A tryptophan sits at the centre of our site, on a helix of a phage tail protein from Enterobacterales. Around it lie a second tryptophan, several leucines and a scattering of charges.

Here is the target: MAKKDLRSLAIAPRAGFRHKTVVVPEWDGATVILREASSGAWLRWREVAVKGEANPDETVKASIEDQITNNILADVTLFVDVLLDESGLQAFSNEDIPLVAESYGPVHARLLKEALDLSKQDIETAEKK

And here is the starting minibinder, 63 residues forming two helices: SVMSPEELLEALRRLFRETMAEAERLGLSERELIPAEAEYMIERIDMDHDYAAAVAEEARRRQ

A model of the two together, with the target as the first chain:
């Protein structure tokens, strides 16, 4: 039997993650799949978020502009991990983070929130309906 | 009362620091940490939206 490679099945972007299909009106009705952020993405996110705070011995507070810029980078780090195209393949790689950050806006933030909500469902009681 | 944009962003920074410090103090596992991080991020994204709205409203009043 010519079976799919176990290696490919185990690393498929949706394998083992909660996910949902979403239509994005602002992107000409494009269909995307949102999934939970991976553990690797959260590790990269923590690195961005911590480094953006300035070193622990520093008395200088980050400006509002620096803080916003760092938040965008942190958000995009998760966003590229959770956004799949309609075929279930990641639309962006980690190398695309700077590019995506240049265009990151309210639609991207909405989609990221929807993906993050998938990770919360273990804390909330499962919907009973 | 209404917080200024700067006060909102400072509150976000404190929330992040306190969250990470508490997670470290409690020795949270990835399974416990990720849902908490996701909740923090959802709240922060909502506050970023409120901040942008406050800045835009203030700019309109000045003009």
């Amino acid at each position: 039997m010519a079976k799919k490679d176990l290696r490919s099945l185990a690393i498929a972007p949706r394998a083992g993650f909660r996910h949902k299909t979403v239509v994005v009106p602002e992107w000409d009705g494009a269909t995307v799949i949102l999934r939970e952020a991976s553990s690797g993405a959260w590790l990269r996110w923590r690195e961005v978020a911590v480094k953006g705070e300035a070193n622990p011995d520093e008395t200088v507070k980050a400006s509002i502009e620096d803080q916003i810029t760092n938040n965008i980078l942190a958000d995009v780090t998760l966003f590229v991990d959770v956004l799949l195209d309609e075929s279930g393949l990641q639309a962006f790689s980690n190398e695309d983070i700077p590019l995506v950050a240049e265009s990151y806006g309210p639609v991207h933030a909405r989609l990221l929130k929807e993906a993050l909500d998938l990770s919360k469902q273990d804390i909330e009681t499962a919907e009973k309906k | 009362s209404v917080m200024s944009p700067e006060e909102l962003l400072e509150a976000l920074r404190r929330l992040f620091r306190e969250t990470m410090a508490e997670a470290e103090r409690l020795g949270l596992s990835e399974r416990e940490l990720i849902p908490a991080e996701a909740e923090y991020m959802i709240e922060r994204i909502d506050m970023d939206h409120d901040y942008a709205a406050a800045v835009a409203e203030e700019a309109r009043r000045r003009q």

Every structure and binding change here comes from a prediction model, with nothing measured. Replacements are always in the binder, and each design is built on, and compared with, the best design so far.

## Design 1: positions 33 and 41

We begin with Leu33Tyr and Met41Phe. Leu33 grazes the target's Arg46, while Met41 nestles against its Trp42, Trp45, Asp75 and Leu78. If you make these replacements, predicted binding goes down sharply. No reliable pose emerges. Perhaps a rigid ring cannot fit where flexible methionine does, though the tyrosine may share the blame.

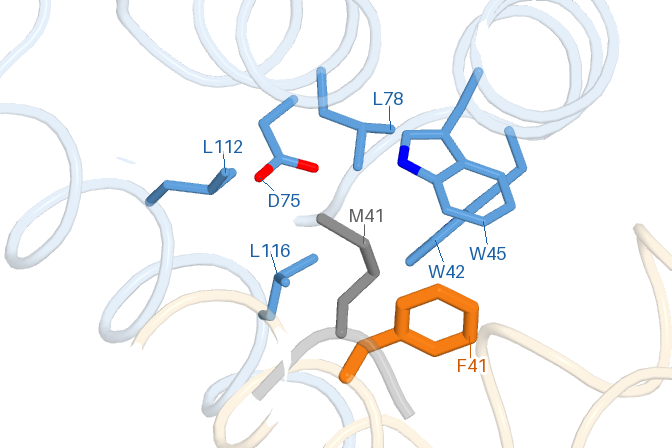
Met41Phe near target Trp42, Trp45 and Leu78, with the old side chain gray, the new one orange and target residues blue. Dashes in these pictures mark polar contacts in a single prediction; the description keeps to bonds found in a majority of the models.

## Design 2: positions 42 and 46

Next come Ile42Trp and Asp46Tyr. Ile42 rests on target Leu116, Asp117 and Lys120, and Asp46 forms a salt bridge with target Lys113. After these replacements, the binder shows a large loss in predicted affinity. Its placement becomes uncertain, possibly through crowding and the lost charge pair.

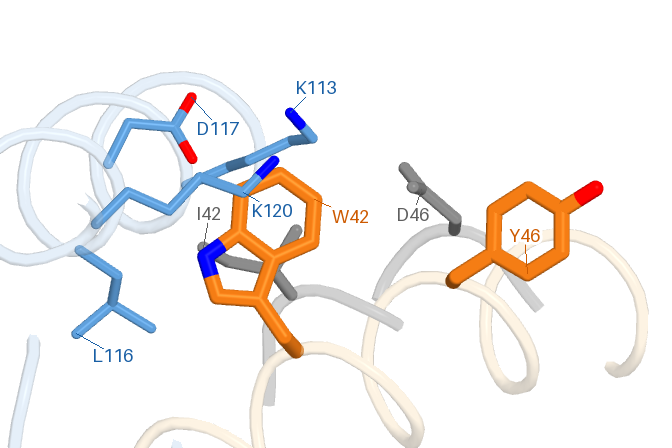
Ile42Trp and Asp46Tyr beside target Lys113, Leu116, Asp117 and Lys120.

## Design 3: positions 38 and 62

Now take Ala38Arg and Arg62Gln. Ala38 touches target Trp42 and Leu116, while Arg62 has no lasting contact. The computed call is strongly favorable, and both replacements carry forward.

Arg38 keeps alanine's partners and reaches target Ser119. Elsewhere, binder Glu30 gains packing against target Leu43 and a backbone hydrogen bond to Arg46, and binder Ile34 meets target Ser39. Arginine's long stem may cover the hydrophobic patch while its tip stays near water, but we cannot separate the two replacements.

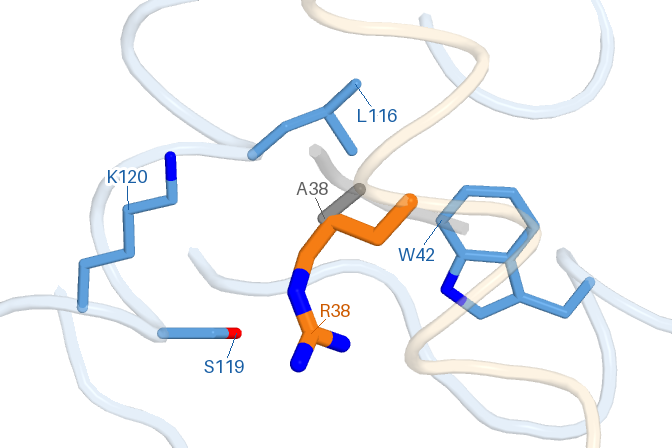
Ala38Arg beside target Trp42, Leu116 and Ser119.

## Design 4: positions 38 and 51

Arg38Ala comes with Tyr51Trp. Arg38 lies against target Trp42, Leu116 and Ser119, and Tyr51 against target Ile64 and Ile68. The modelled interface is plausibly less stable. Alanine no longer reaches Ser119, the new tryptophan sits on target Gln67 and Ile68, and the binder shifts, losing the contacts Glu30 and Ile34 just gained. Either replacement could drive that shift.

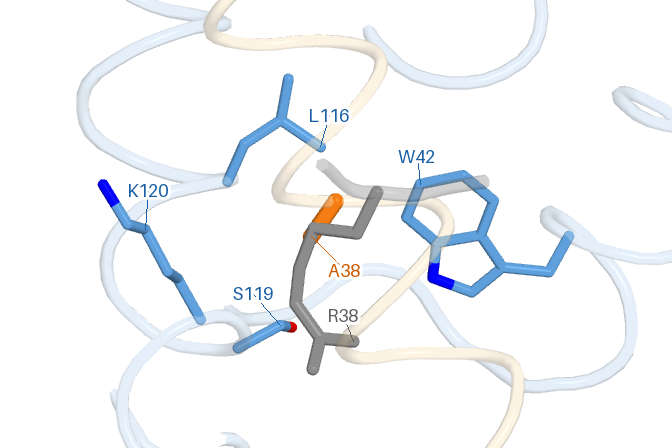
Arg38Ala beside target Trp42, Leu116 and Ser119.

## Design 5: positions 30 and 40

Consider Glu30His and Tyr40Val. Glu30 touches target Leu43 and holds Arg46 through a salt bridge and a backbone hydrogen bond, while Tyr40 leans on target Trp45. For this variant, predicted affinity is greatly decreased. The binder finds no convincing position, perhaps because histidine lacks the negative charge and valine the broad aromatic face.

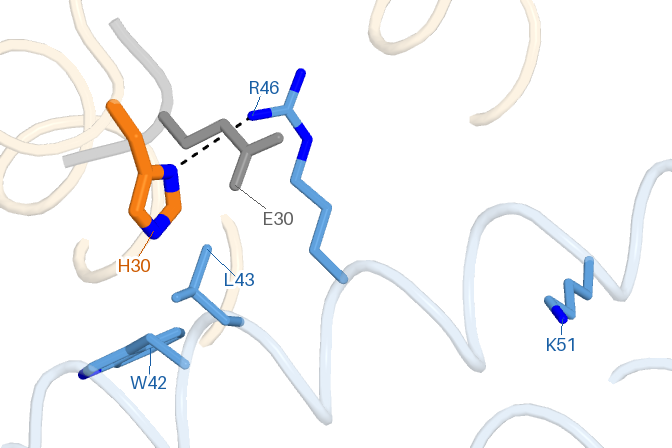
Glu30His near target Leu43 and Arg46.

## Design 6: positions 37 and 38

Glu37Met and Arg38Ile change neighbours. Glu37 lies on target Trp42 and Trp45 and pairs with Arg46, and Arg38 covers target Trp42, Leu116 and Ser119. Together they are expected to weaken binding greatly. Methionine touches glutamate's partners but cannot form the salt bridge, and isoleucine trades target Ser119 for Lys120. Hydrophobic contact alone seems a poor substitute here.

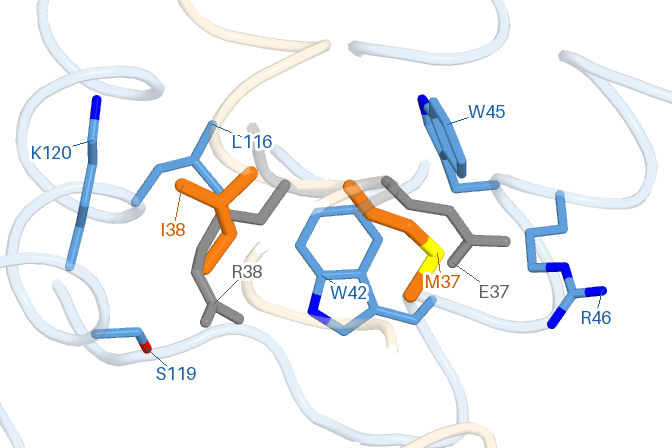
Glu37Met and Arg38Ile near target Trp42, Trp45, Arg46 and Leu116.

## Design 7: positions 13 and 46

With Arg13Lys and Asp46Tyr, we alter salt bridges, those of Arg13 to target Glu53 and Glu58 and of Asp46 to target Lys113. Make both, and predicted binding goes far down, leaving no dependable pose. Lysine keeps the charge but lacks arginine's broad hydrogen-bonding head, and tyrosine is uncharged, so either could matter.

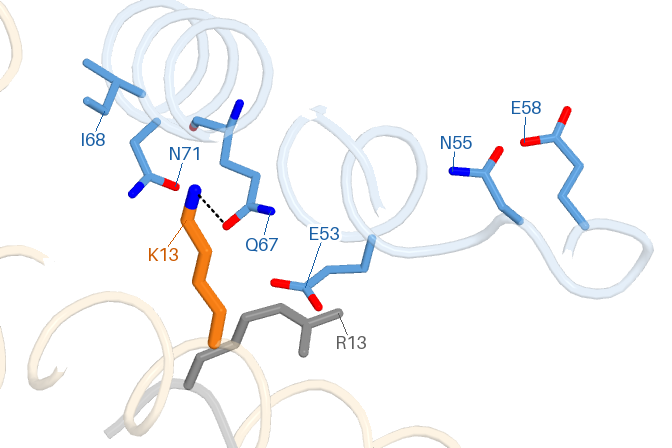
Arg13Lys near target Glu53, Glu58 and Gln67.

## Design 8: positions 14 and 42

Here we have Arg14Lys and Ile42Trp. Arg14 has no regular partner on the target, and Ile42 now rests on target Leu116. Afterward, the binder shows a steep loss in computed affinity. The new tryptophan lies on target Lys113, Asp117 and Lys120 instead, and binder Arg38 also loses Leu116. The ring may be too bulky for isoleucine's place.

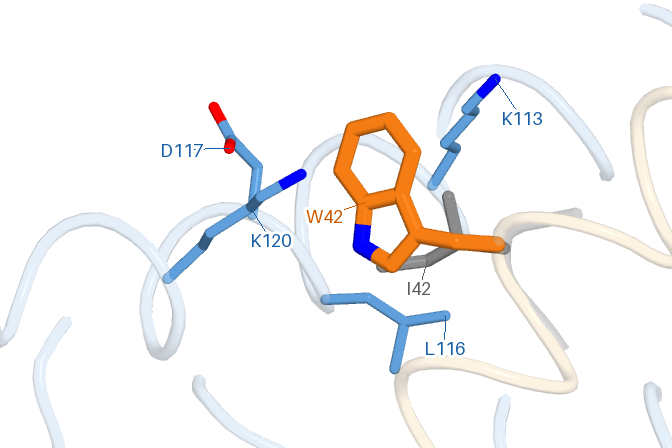
Ile42Trp among target Lys113, Leu116, Asp117 and Lys120.

## Design 9: positions 13 and 44

Arg13Lys returns with Arg44Asn. Arg13 pairs with target Glu53 and Glu58, while Arg44 touches target Asn71 and pairs with Asp75. The predicted effect is strongly unfavorable, and the complex is poorly defined. Short, neutral asparagine cannot keep the Asp75 salt bridge, a possible cause, although the lysine may contribute.

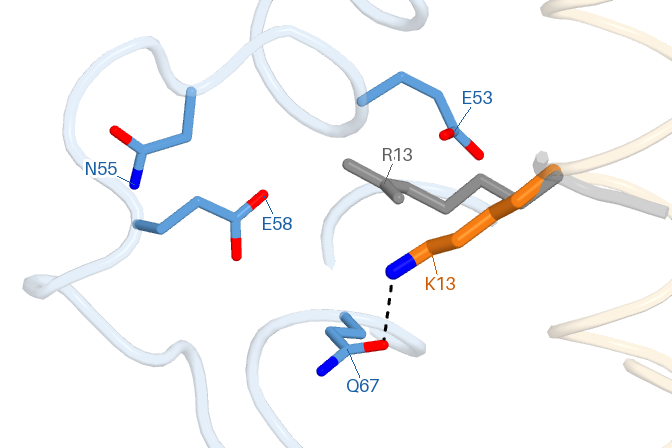
Arg13Lys near target Glu53, Asn55 and Glu58.

## Design 10: positions 22 and 42

Now try Glu22Arg and Ile42Lys. Glu22 makes no consistent contact, and Ile42 sits on target Leu116. The modelled interface is plausibly much less stable. Lysine keeps that contact and pairs with target Asp117, but lies close to the target's positive Lys120. Binder Arg13 and Glu30 also lose salt bridges. Repulsion and these losses may outweigh the new pairing.

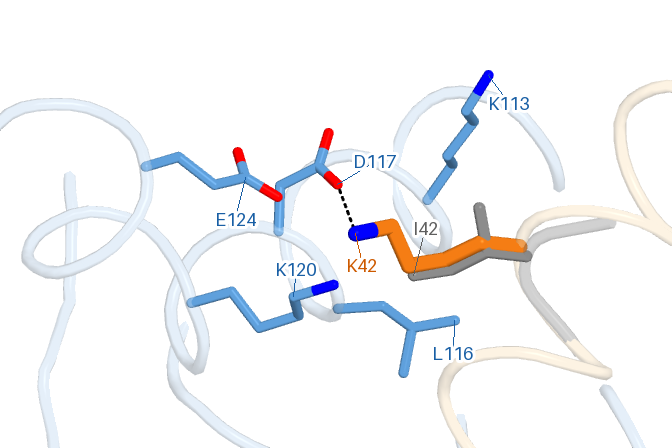
Ile42Lys near target Leu116, Asp117 and Lys120.

## Design 11: positions 38 and 42

Arg38Ala and Ile42Lys both replace residues touching target Leu116, with Arg38 also reaching Trp42 and Ser119. This variant's predicted affinity is sharply decreased. Alanine gives up Ser119, and lysine moves from Leu116 to target Lys113, again pairing with Asp117 near Lys120. Thinner cover over the leucine is a likely factor.

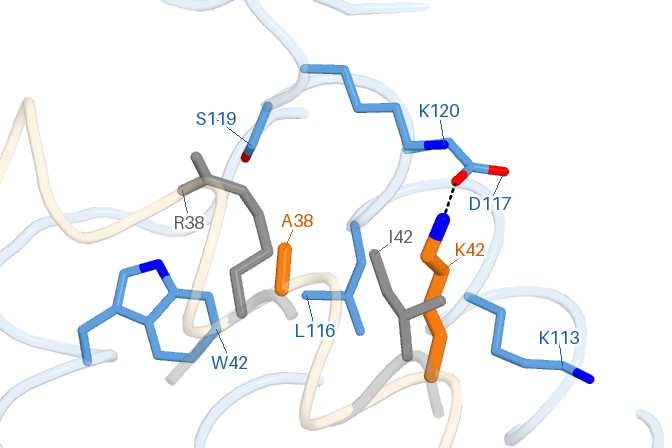
Arg38Ala and Ile42Lys near target Trp42, Leu116, Asp117 and Lys120.

## Design 12: positions 34 and 44

Ile34Trp and Arg44Tyr bring in aromatic rings. Ile34 contacts target Ser39 and Trp42, and Arg44 contacts target Asn71 and Asp75. The pair is expected to weaken binding severely. With no trustworthy pose, we can only suspect crowding at position 34 and the missing charge at 44.

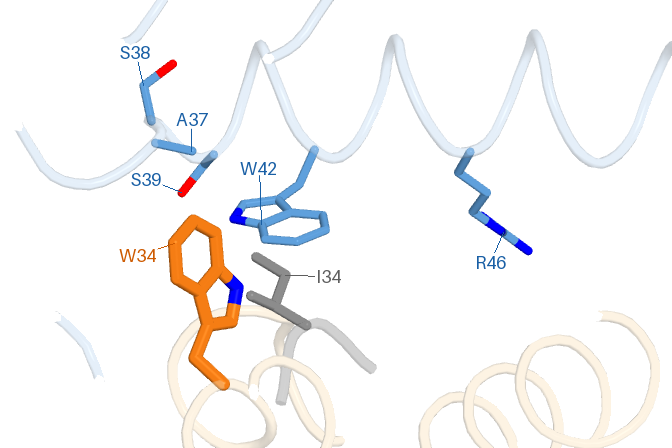
Ile34Trp near target Ser39 and Trp42.

## Design 13: positions 38 and 42 again

Arg38Ala and Ile42Ala shorten side chains that meet over target Leu116. If you trim both, predicted binding drops a long way. Ala38 now touches only target Lys120, and Ala42 merely brushes it. Neither covers the leucine, which suggests that this patch needs more hydrophobic surface than paired alanines offer.

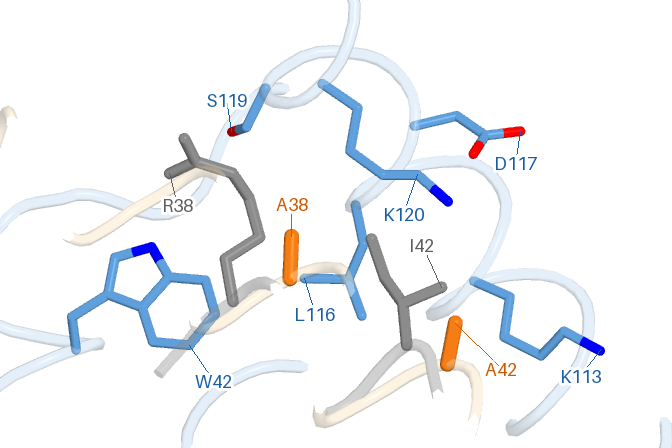
Arg38Ala and Ile42Ala near target Trp42, Leu116 and Lys120.

## Design 14: positions 6 and 44

Next are Glu6Pro and Arg44Phe. Glu6 rests against target Ile64, while Arg44 lies on target Asn71 and bridges to Asp75. After this change, the binder shows a large loss in expected affinity and cannot be placed reliably. Proline may disturb the first helix, and phenylalanine, like asparagine and tyrosine, offers Asp75 no countercharge.

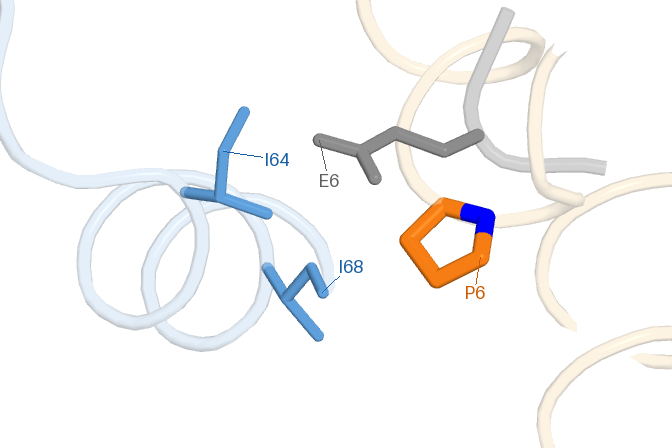
Glu6Pro near target Ile64 and Ile68.

## Design 15: positions 12 and 35

Leu12Gln and Pro35Val replace residues with no persistent target contact in the best design so far. The computed call is favorable, and both carry forward.

Gln12 hydrogen bonds to target Asn71, while Val35 stays out of steady contact. Binder Leu9 gains packing on target Ile64 and Gln67 and a backbone hydrogen bond to Gln67, although binder Arg13 and Glu30 give up some contacts. An amide can bond to asparagine as leucine cannot, which may seat the first helix better. Removing proline could also steady the second.

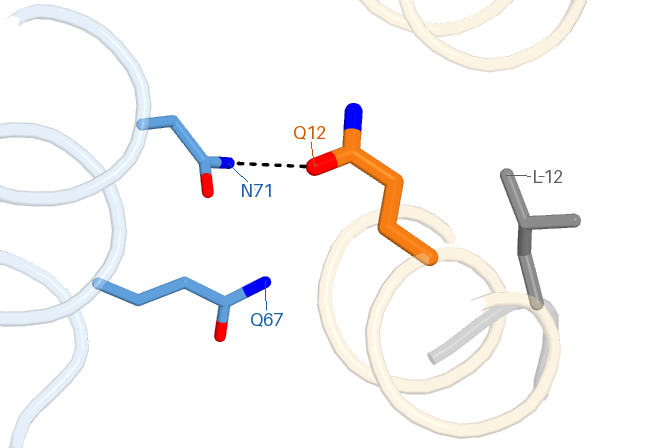
Leu12Gln near target Gln67 and Asn71.

## Design 16: positions 37 and 46

Take Glu37Val and Asp46Glu. Glu37 lies across target Trp42 and Trp45 and pairs with Arg46, and Asp46 pairs with target Lys113. The predicted interface is plausibly far less stable, with no clear pose. Valine is the likelier cause, being short, uncharged and a poor helix former, but the longer acid is not tested alone.

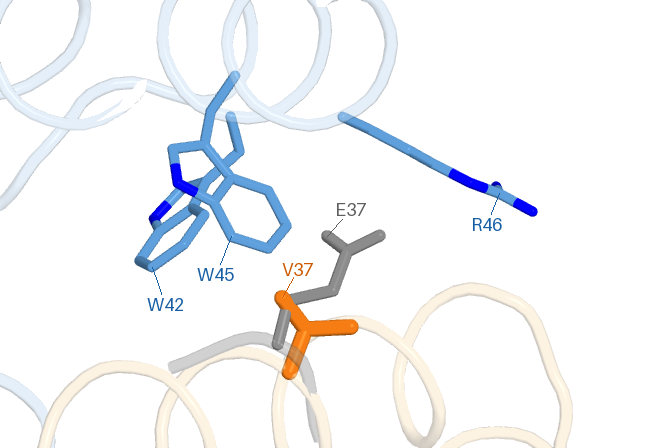
Glu37Val near target Trp42, Trp45 and Arg46.

## Design 17: positions 16 and 45

Phe16Ser and Ile45Gln introduce polar groups. Phe16 covers target Ala49, Val50 and Glu53, and Ile45 covers target Leu112 and Lys113. For this variant, computed affinity is greatly decreased. The binding geometry is unresolved, but lost hydrophobic packing on both helices is a reasonable explanation.

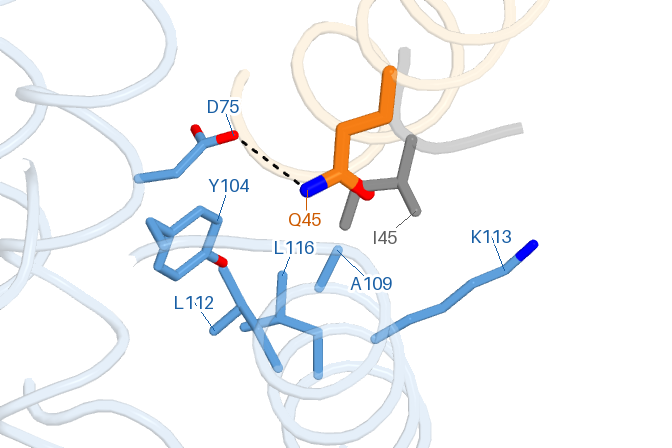
Ile45Gln near target Leu112, Lys113 and Leu116.

## Design 18: positions 20 and 38

Now Met20Leu joins Arg38Ala. Met20 touches target Arg46, and Arg38 still lies on target Trp42, Leu116 and Ser119. These replacements are expected to leave binding about as is, and neither is kept. Leucine loses Arg46 and alanine loses Ser119, while binder Met41 gains target Asp75 and binder Ile42 gains target Lys113. That repacking may compensate, so the arginine appears dispensable in this setting.

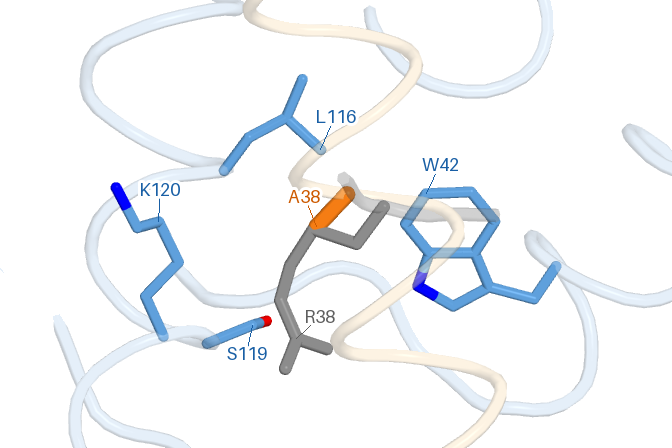
Arg38Ala near target Trp42, Leu116 and Ser119.

## What this target wants

The overall best is design 15, carrying Leu12Gln, Pro35Val, Ala38Arg and Arg62Gln. It is predicted to bind far better than the start, with a confidently modelled interface.

Its sequence is: SVMSPEELLEAQRRLFRETMAEAERLGLSERELIVAEREYMIERIDMDHDYAAAVAEEARRQQ

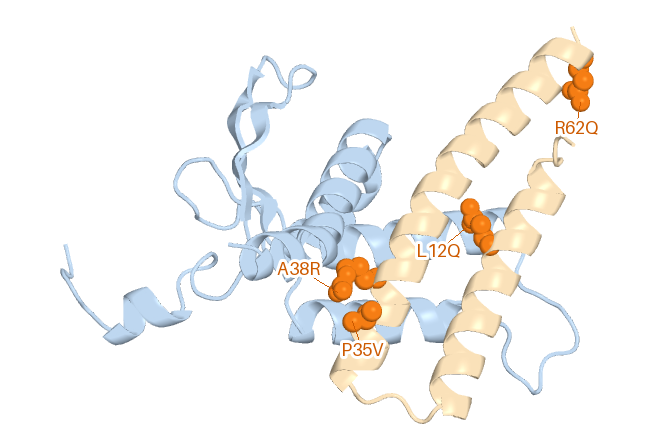
The final complex, with the target pale blue, the binder pale orange and side chains that differ from the start as orange spheres.

Because replacements come in pairs, each positional lesson is an inference. The predictions favor a second helix with a core of medium-sized hydrophobic residues. Binder Ile34, Met41, Ile42 and Ile45, joined by Tyr40, cover the target's Trp42, Trp45, Leu78, Leu112 and Leu116. Arginine suits position 38, though alanine can match it in one setting.

Around that core, they favor complementary charges, with binder Glu30 and Glu37 facing target Arg46, binder Arg44 facing target Asp75, and binder Asp46 facing target Lys113. On the first helix, they favor hydrophobic Leu9 and Phe16, arginine at 13, and an amide at 12 within reach of target Asn71.

They argue against large rings at binder positions 34, 41 and 42, lysine or alanine at 42, polar residues at 16 and 45, and neutral replacements for the charged residues at 30, 37, 44 and 46.